# Reshaping a nanobody against a Hyphomicrobiales DUF2384 protein

The surface in question combines helix and loop, and mixes hydrophobic side chains with polar and charged ones. It lies in the C-terminal half of our target, a DUF2384 domain-containing protein from Hyphomicrobiales. The binder is a nanobody, numbered sequentially along its chain.

Target sequence: MFTPRELEIAASAVVRLFRKWDLSDGTACQILGNLAPETYSAWQRSDFGQIDQDVGIRLSLLIGIHKCLRTLFKDPERGYSWIRIANSAFDHLPPLEVMAKGDIASLAYVRARLETMMTDVSSW

Starting nanobody: QVKLQESGGGLVQPGESLTLSCAVSVRLDDINILGWYRQAPGKQREMVASISSGDITKYLDSVKGRFTVSRDNTKNTVKLQMNSLKPEDTAIYYCNAKLLRGWDPVSYWGQGTQVTVSS

In silico complex, binder last:
Amino acid sequence: MFTPRELEIAASAVVRLFRKWDLSDGTACQILGNLAPETYSAWQRSDFGQIDQDVGIRLSLLIGIHKCLRTLFKDPERGYSWIRIANSAFDHLPPLEVMAKGDIASLAYVRARLETMMTDVSSW
Amino acid sequence: QVKLQESGGGLVQPGESLTLSCAVSVRLDDINILGWYRQAPGKQREMVASISSGDITKYLDSVKGRFTVSRDNTKNTVKLQMNSLKPEDTAIYYCNAKLLRGWDPVSYWGQGTQVTVSS
């Protein structure tokens, strides 16, 4: 379980990440599980209040995705642009659209795809 | 297309060291993960060590503290320093390069170099 301080740090980090990803507030709220727009606006002003553990799980997954991209791409801008790249050969949605579905499973899926590249891939 | 060529394998005694080297045909900046894998007879290929473009390293638990992966972007090479070698480290060692293209990782492999640790 997350402490209140951990949740505050995570929310602050994710707000900064979403600015780097150049997301609209609407998309940001969708990714966070349809977070109330006024709550997200407050986060942008560093007013975090109480943060539900369920939202904390989403924040943790997003931070994990960011760490994977920072590991994979020395140039941060390549990682930020990756979230909008679809693989047309397999009819896959861009990662951003998958994350914007708003459920925890979608975030976990994006993170798992990145982690597969970073782990032992004996399943090649 | 990325081409990888390993060198530095050989026959050594337990406790000795070897340095494997892998020449990479493209700039290392263009590769997301470089790694070393090994395959012993009758066993599946396993990851031994990897180093990401962001300089994060990972190691197989049984080689931690004995092996060190590094890269030289100027020479387009990746190296594996193998210290305190044991007979169970005997395997063909492969260099690997992974690039992320959209959702799909693309992987390139070298031909492998034999490492034999005998008593």

Every structure and effect described here is a model's prediction, untested by experiment. Each variant makes one substitution in the best design so far, called the reference. The first reference is the starting nanobody, which the model cannot place on the target with confidence.

## L100K

As a result of L100K, some predicted affinity is lost. The substitution puts a positive charge in place of a hydrophobic side chain in CDR3. Neither version docks convincingly, so contacts cannot explain the loss.

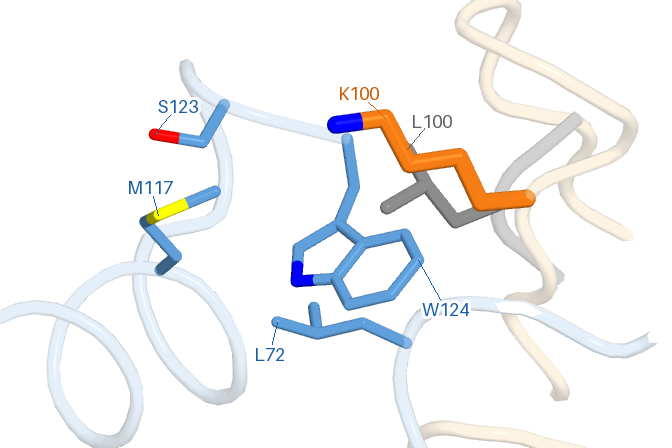
L100K near target L72, M117, S123 and W124, with the old binder laid onto the new pose, the old side chain gray, the new one orange and target residues blue. Each close-up shows one of several predicted models, with close polar atoms joined by dashes; the discussion ignores those that don't recur across predictions.

## D55M

Per the model, D55M probably leaves recognition of the target about where it was. Removing this negative charge from CDR2 leaves the binding mode uncertain, and the starting design remains the reference.

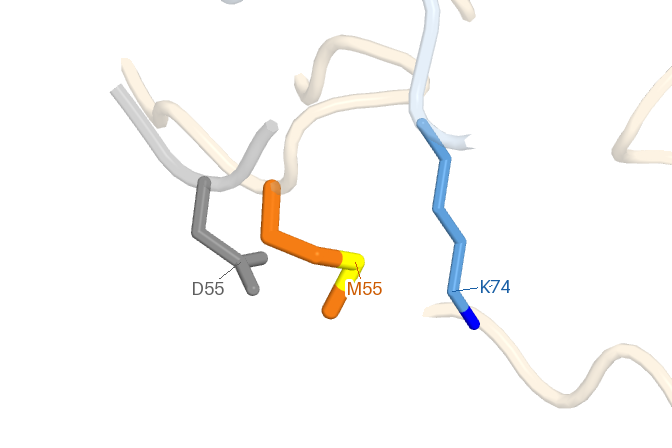
Close-up of D55M with target K74.

## W103G

W103G is predicted to be a strongly affinity-enhancing change. With the CDR3 tryptophan gone, the nanobody settles into a credible pose, and the backbone of G103 hydrogen-bonds to target W82. The bulky ring may have obstructed the fit, or glycine may allow a more suitable loop shape. This variant becomes the reference.

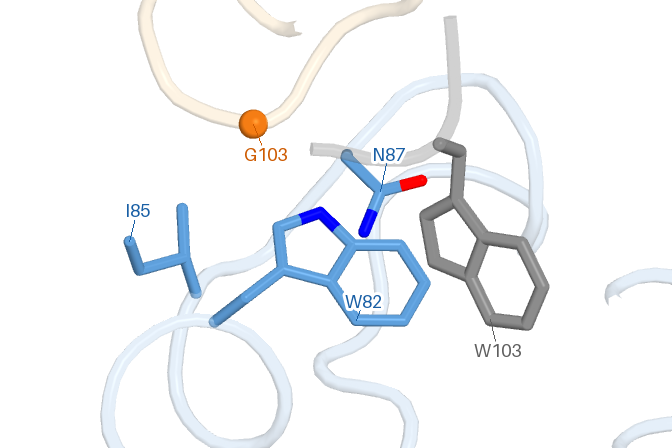
W103G with target W82, I85 and N87, the old binder laid onto the new pose.

## G103D

With G103D, predicted binding weakens. The hydrogen bond to target W82 disappears, and the aspartate only grazes target A86, N87 and S88, although binder L100 gains contact with target L72. A carboxylate without a good partner may be costly here. Glycine stays.

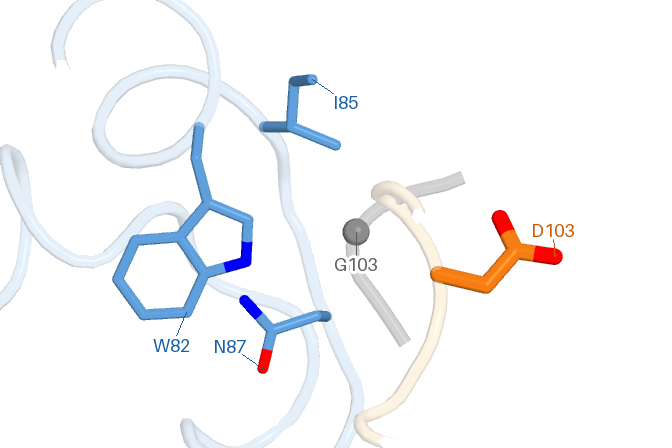
Close-up of G103D with target W82, I85 and N87.

## L99R

The binder carrying L99R underperforms the reference in modelled binding. At this CDR3 position, leucine and arginine both just brush target W124, so the contacts do not account for the drop. Leucine is kept.

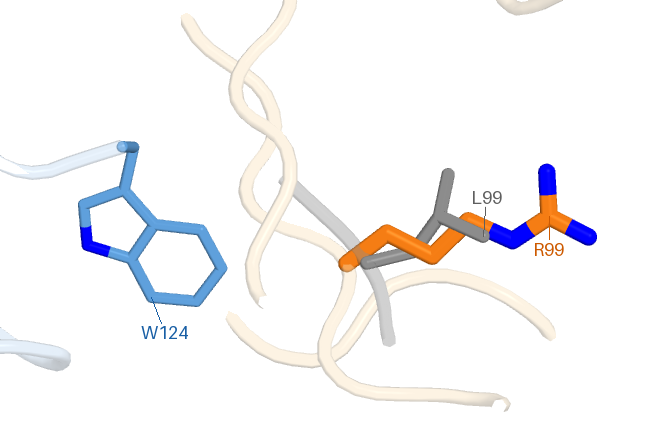
Close-up of L99R with target W124.

## G54D

As a result of G54D, a great deal of predicted affinity is lost. In the reference, G54 in CDR2 comes close enough to target T71 for their backbones to hydrogen-bond. With aspartate, the whole pose becomes uncertain. A plausible reason is that its negative charge is repelled by the target's backbone carbonyl oxygens nearby.

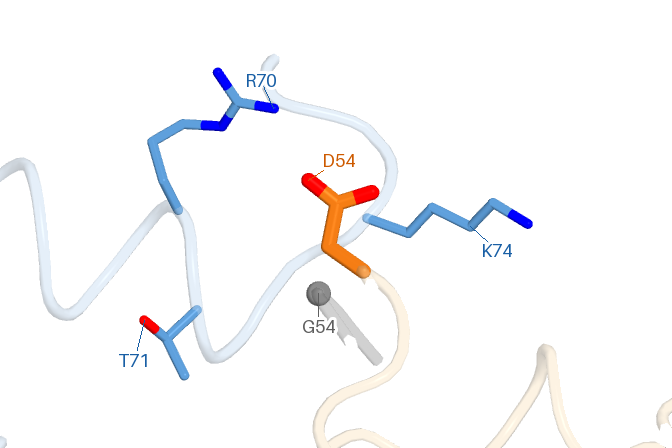
Close-up of G54D with target R70, T71 and K74.

## G54S

Per the model, G54S probably enhances recognition of the target. Where glycine made a backbone link to target T71, serine hydrogen-bonds to the backbone of both R70 and T71 and rests against T71. Its small, neutral hydroxyl can donate a hydrogen bond, which aspartate's carboxylate cannot.

Binder S53 and K98 also gain hydrogen bonds, to the backbone of target L72 and D120 respectively. Binder D29 loses its backbone bond to target R78, and binder S107 slips off target W124. The new reference is W103G+G54S.

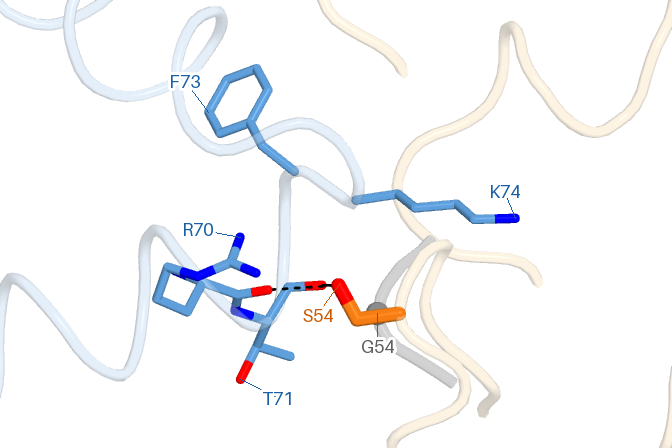
Close-up of G54S with target R70, T71, F73 and K74.

## G102P

In the modelled complex, G102P is an affinity-enhancing change. Glycine hardly reaches target I85, whereas the proline ring sits against it and may also stiffen CDR3. Binder L100 and S107 gain contact with target W124, and binder D104 forms a hydrogen bond to target S88.

The bond from binder G103 to target W82 is lost, so it appears to be dispensable. The reference is now W103G+G54S+G102P.

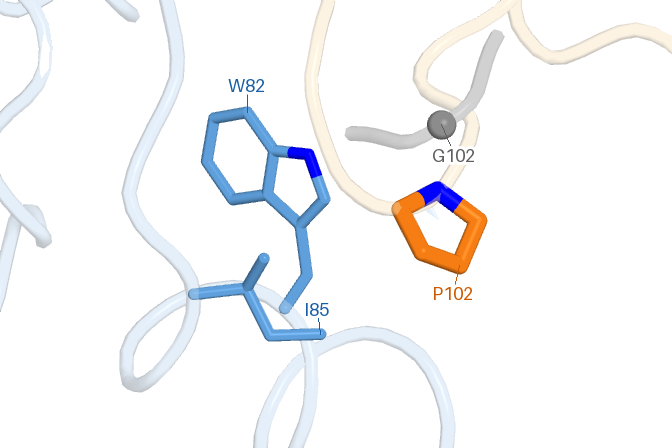
Close-up of G102P with target W82 and I85.

## S53I

With S53I, predicted binding holds steady. This CDR2 serine hydrogen-bonds to the backbone of target L72 and K74, while isoleucine lies against target F73 and K74 instead. The added packing seems to offset the lost bonds, and the reference is unchanged.

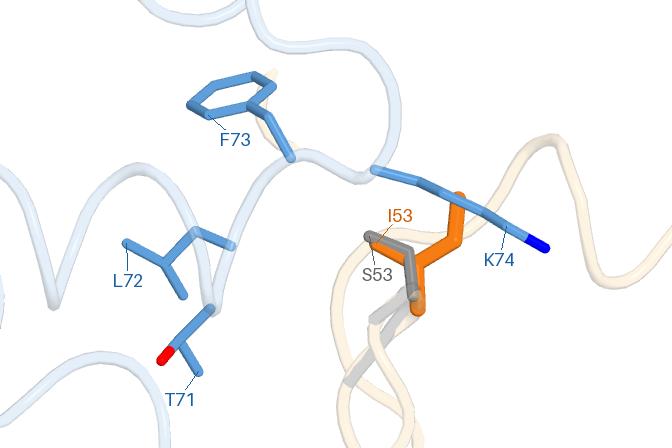
Close-up of S53I with target T71, L72, F73 and K74.

## G103R

The G103R variant roughly matches the reference in predicted binding. Glycine now only skims target I85, A86 and N87. Arginine makes a backbone-to-backbone hydrogen bond with target S88, while binder S107 loses contact with target W124. So position 103 can hold a large side chain, at least beside P102, but the substitution is not kept.

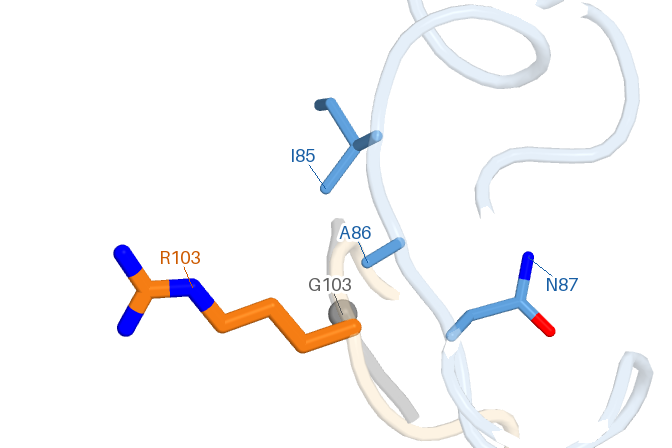
Close-up of G103R with target I85, A86 and N87.

## S50W

Predicted affinity is neither gained nor lost as a result of S50W. Like the CDR2 serine it replaces, tryptophan touches target M118 and hydrogen-bonds to its backbone. It adds packing against target T71 and a hydrogen bond to target T119.

Its neighbors rearrange. Binder N32 gains contact with target L72, binder K98 replaces I33 against target M117, and binder S52 leaves target M118. Binder Y37 shifts its hydrogen bond from the backbone of target D120 to that of T119. These exchanges apparently cancel, and serine stays.

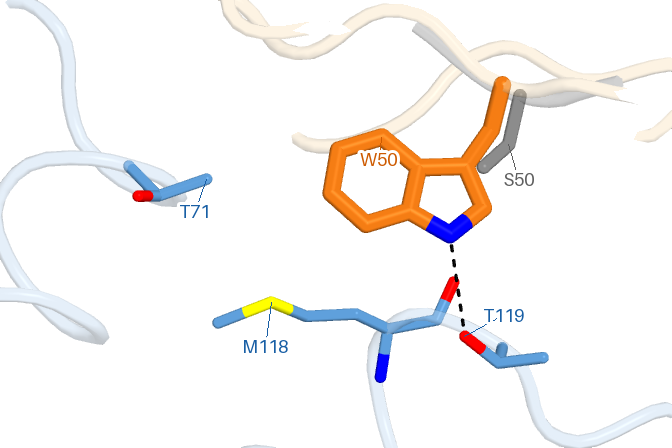
Close-up of S50W with target T71, M118 and T119.

## G103P

Per the model, G103P probably leaves recognition intact. Like arginine, proline replaces glycine's glancing contacts with a backbone hydrogen bond to target S88. Binder K98 gains packing against target D120, while binder L100 loses it against target W82. Glycine's flexibility seems unnecessary in this version of the loop, though with no gain the reference stands.

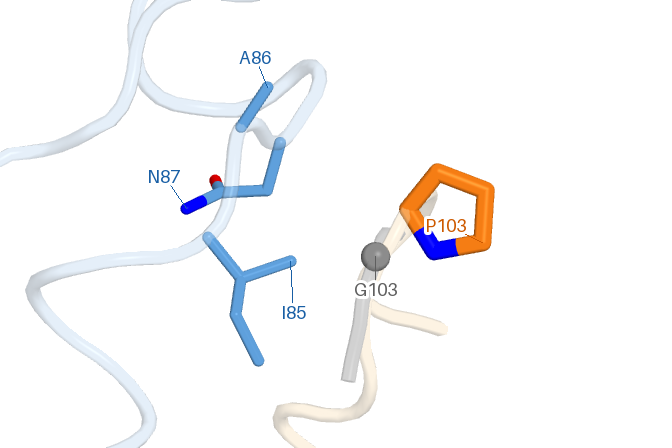
Close-up of G103P with target I85, A86 and N87.

## S52M

S52M is predicted to be a sharply affinity-reducing change. Both residues contact target T71 and M118 from CDR2, but methionine lacks serine's hydrogen bond to the T71 backbone. Binder S50 also loses its hydrogen bond and packing with target M118, binder I33 leaves target M117, and binder Y37 gains a bond to the backbone of target T119.

The longer side chain probably crowds a snug polar site and displaces its neighbors. Serine is retained.

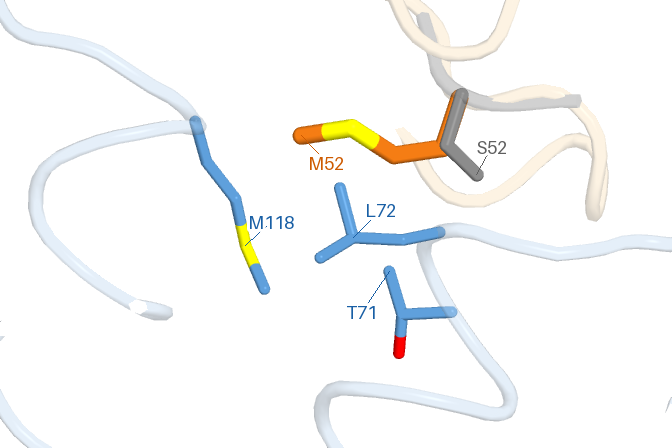
Close-up of S52M with target T71, L72 and M118.

## D29H

With D29H, modelled binding stays about level. This CDR1 position is at the edge of the interface, where aspartate and histidine alike make only slight contact with target R78. Binder S107 loses contact with target W124 at no evident cost, and the reference stays.

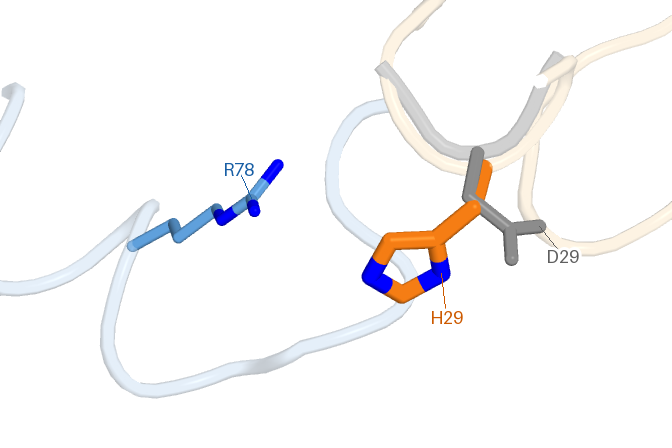
Close-up of D29H with target R78.

## D29Q

The binder carrying D29Q is computed to bind about as well as the reference, and is not carried forward. Glutamine is as marginal to target R78 as aspartate, and binder S107 again leaves target W124. Together with D29H, this suggests the negative charge contributes little, despite the arginine nearby.

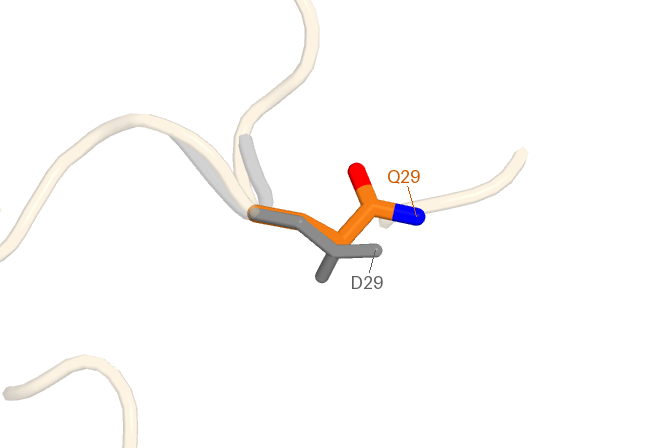
Close-up of D29Q, with no target residue near enough to draw.

## I51M

As a result of I51M, predicted affinity is essentially unchanged. Both hydrophobic residues scarcely reach target M118 from CDR2, and the contact between binder S107 and target W124 again drops away. This side chain seems to matter little to the interface, and isoleucine remains.

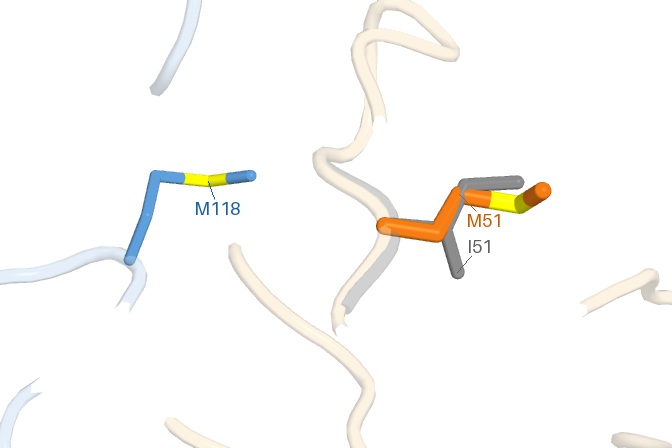
Close-up of I51M with target M118.

## S54G

Per the model, S54G probably impairs recognition severely. Restoring glycine removes the hydrogen bonds to the backbone of target R70 and T71, leaving only a faint touch on T71. This reversal, made with P102 in place, supports the idea that the serine hydroxyl anchors CDR2. Serine is kept.

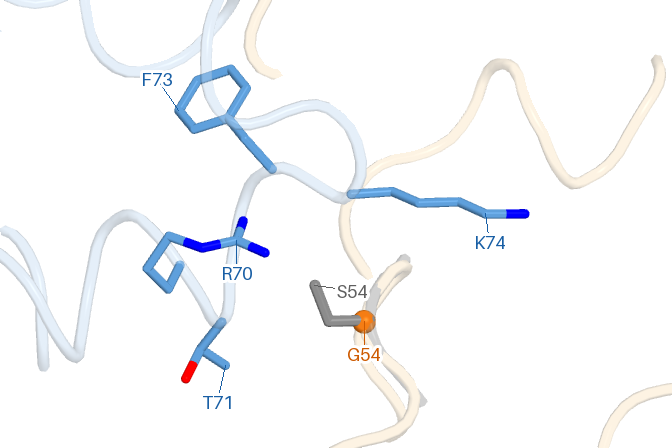
Close-up of S54G with target R70, T71, F73 and K74.

## The final design: W103G+G54S+G102P

The best design overall carries W103G+G54S+G102P. It is predicted to bind far better than the starting nanobody, and its interface is modelled with confidence.

Final nanobody: QVKLQESGGGLVQPGESLTLSCAVSVRLDDINILGWYRQAPGKQREMVASISSSDITKYLDSVKGRFTVSRDNTKNTVKLQMNSLKPEDTAIYYCNAKLLRPGDPVSYWGQGTQVTVSS

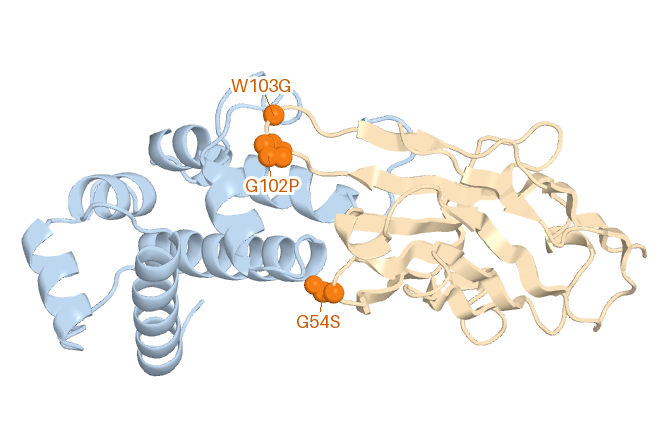
The whole final complex, with the target pale blue, the binder pale orange and side chains that differ from the start as orange spheres.

## What this target wants from a binder

The predictions favor small hydrogen-bonding side chains against the target backbone from R70 to K74. Binder N32, S52, S53 and S54 all bond to this stretch. Serine is the preferred residue of those tried at 52 and 54, while 53 also accepts isoleucine.

They also favor hydrophobic contact from CDR3. Binder L100 nestles among target L72, F73, W82, M117 and W124, and P102 covers target I85. Binder D104 adds hydrogen bonds to target S88, and P105 meets target A89 and W124, though neither was varied.

The target's C-terminal stretch supports the rest of the modelled interface. Binder I33, S50 and K58 contact target M118, and binder Y37 and K98 hydrogen-bond to the backbone of target D120. Framework residues Y37, R45 and W109 surround target V121.

The predictions argue against methionine at binder position 52, aspartate or glycine at 54, arginine at 99, and tryptophan or aspartate at 103. Lysine at 100 is also disfavored, though it was tried only while the pose was uncertain. Positions 29, 50 and 51 tolerate the substitutions tried, as does 103 with arginine or proline beside P102, but none of these improves predicted binding.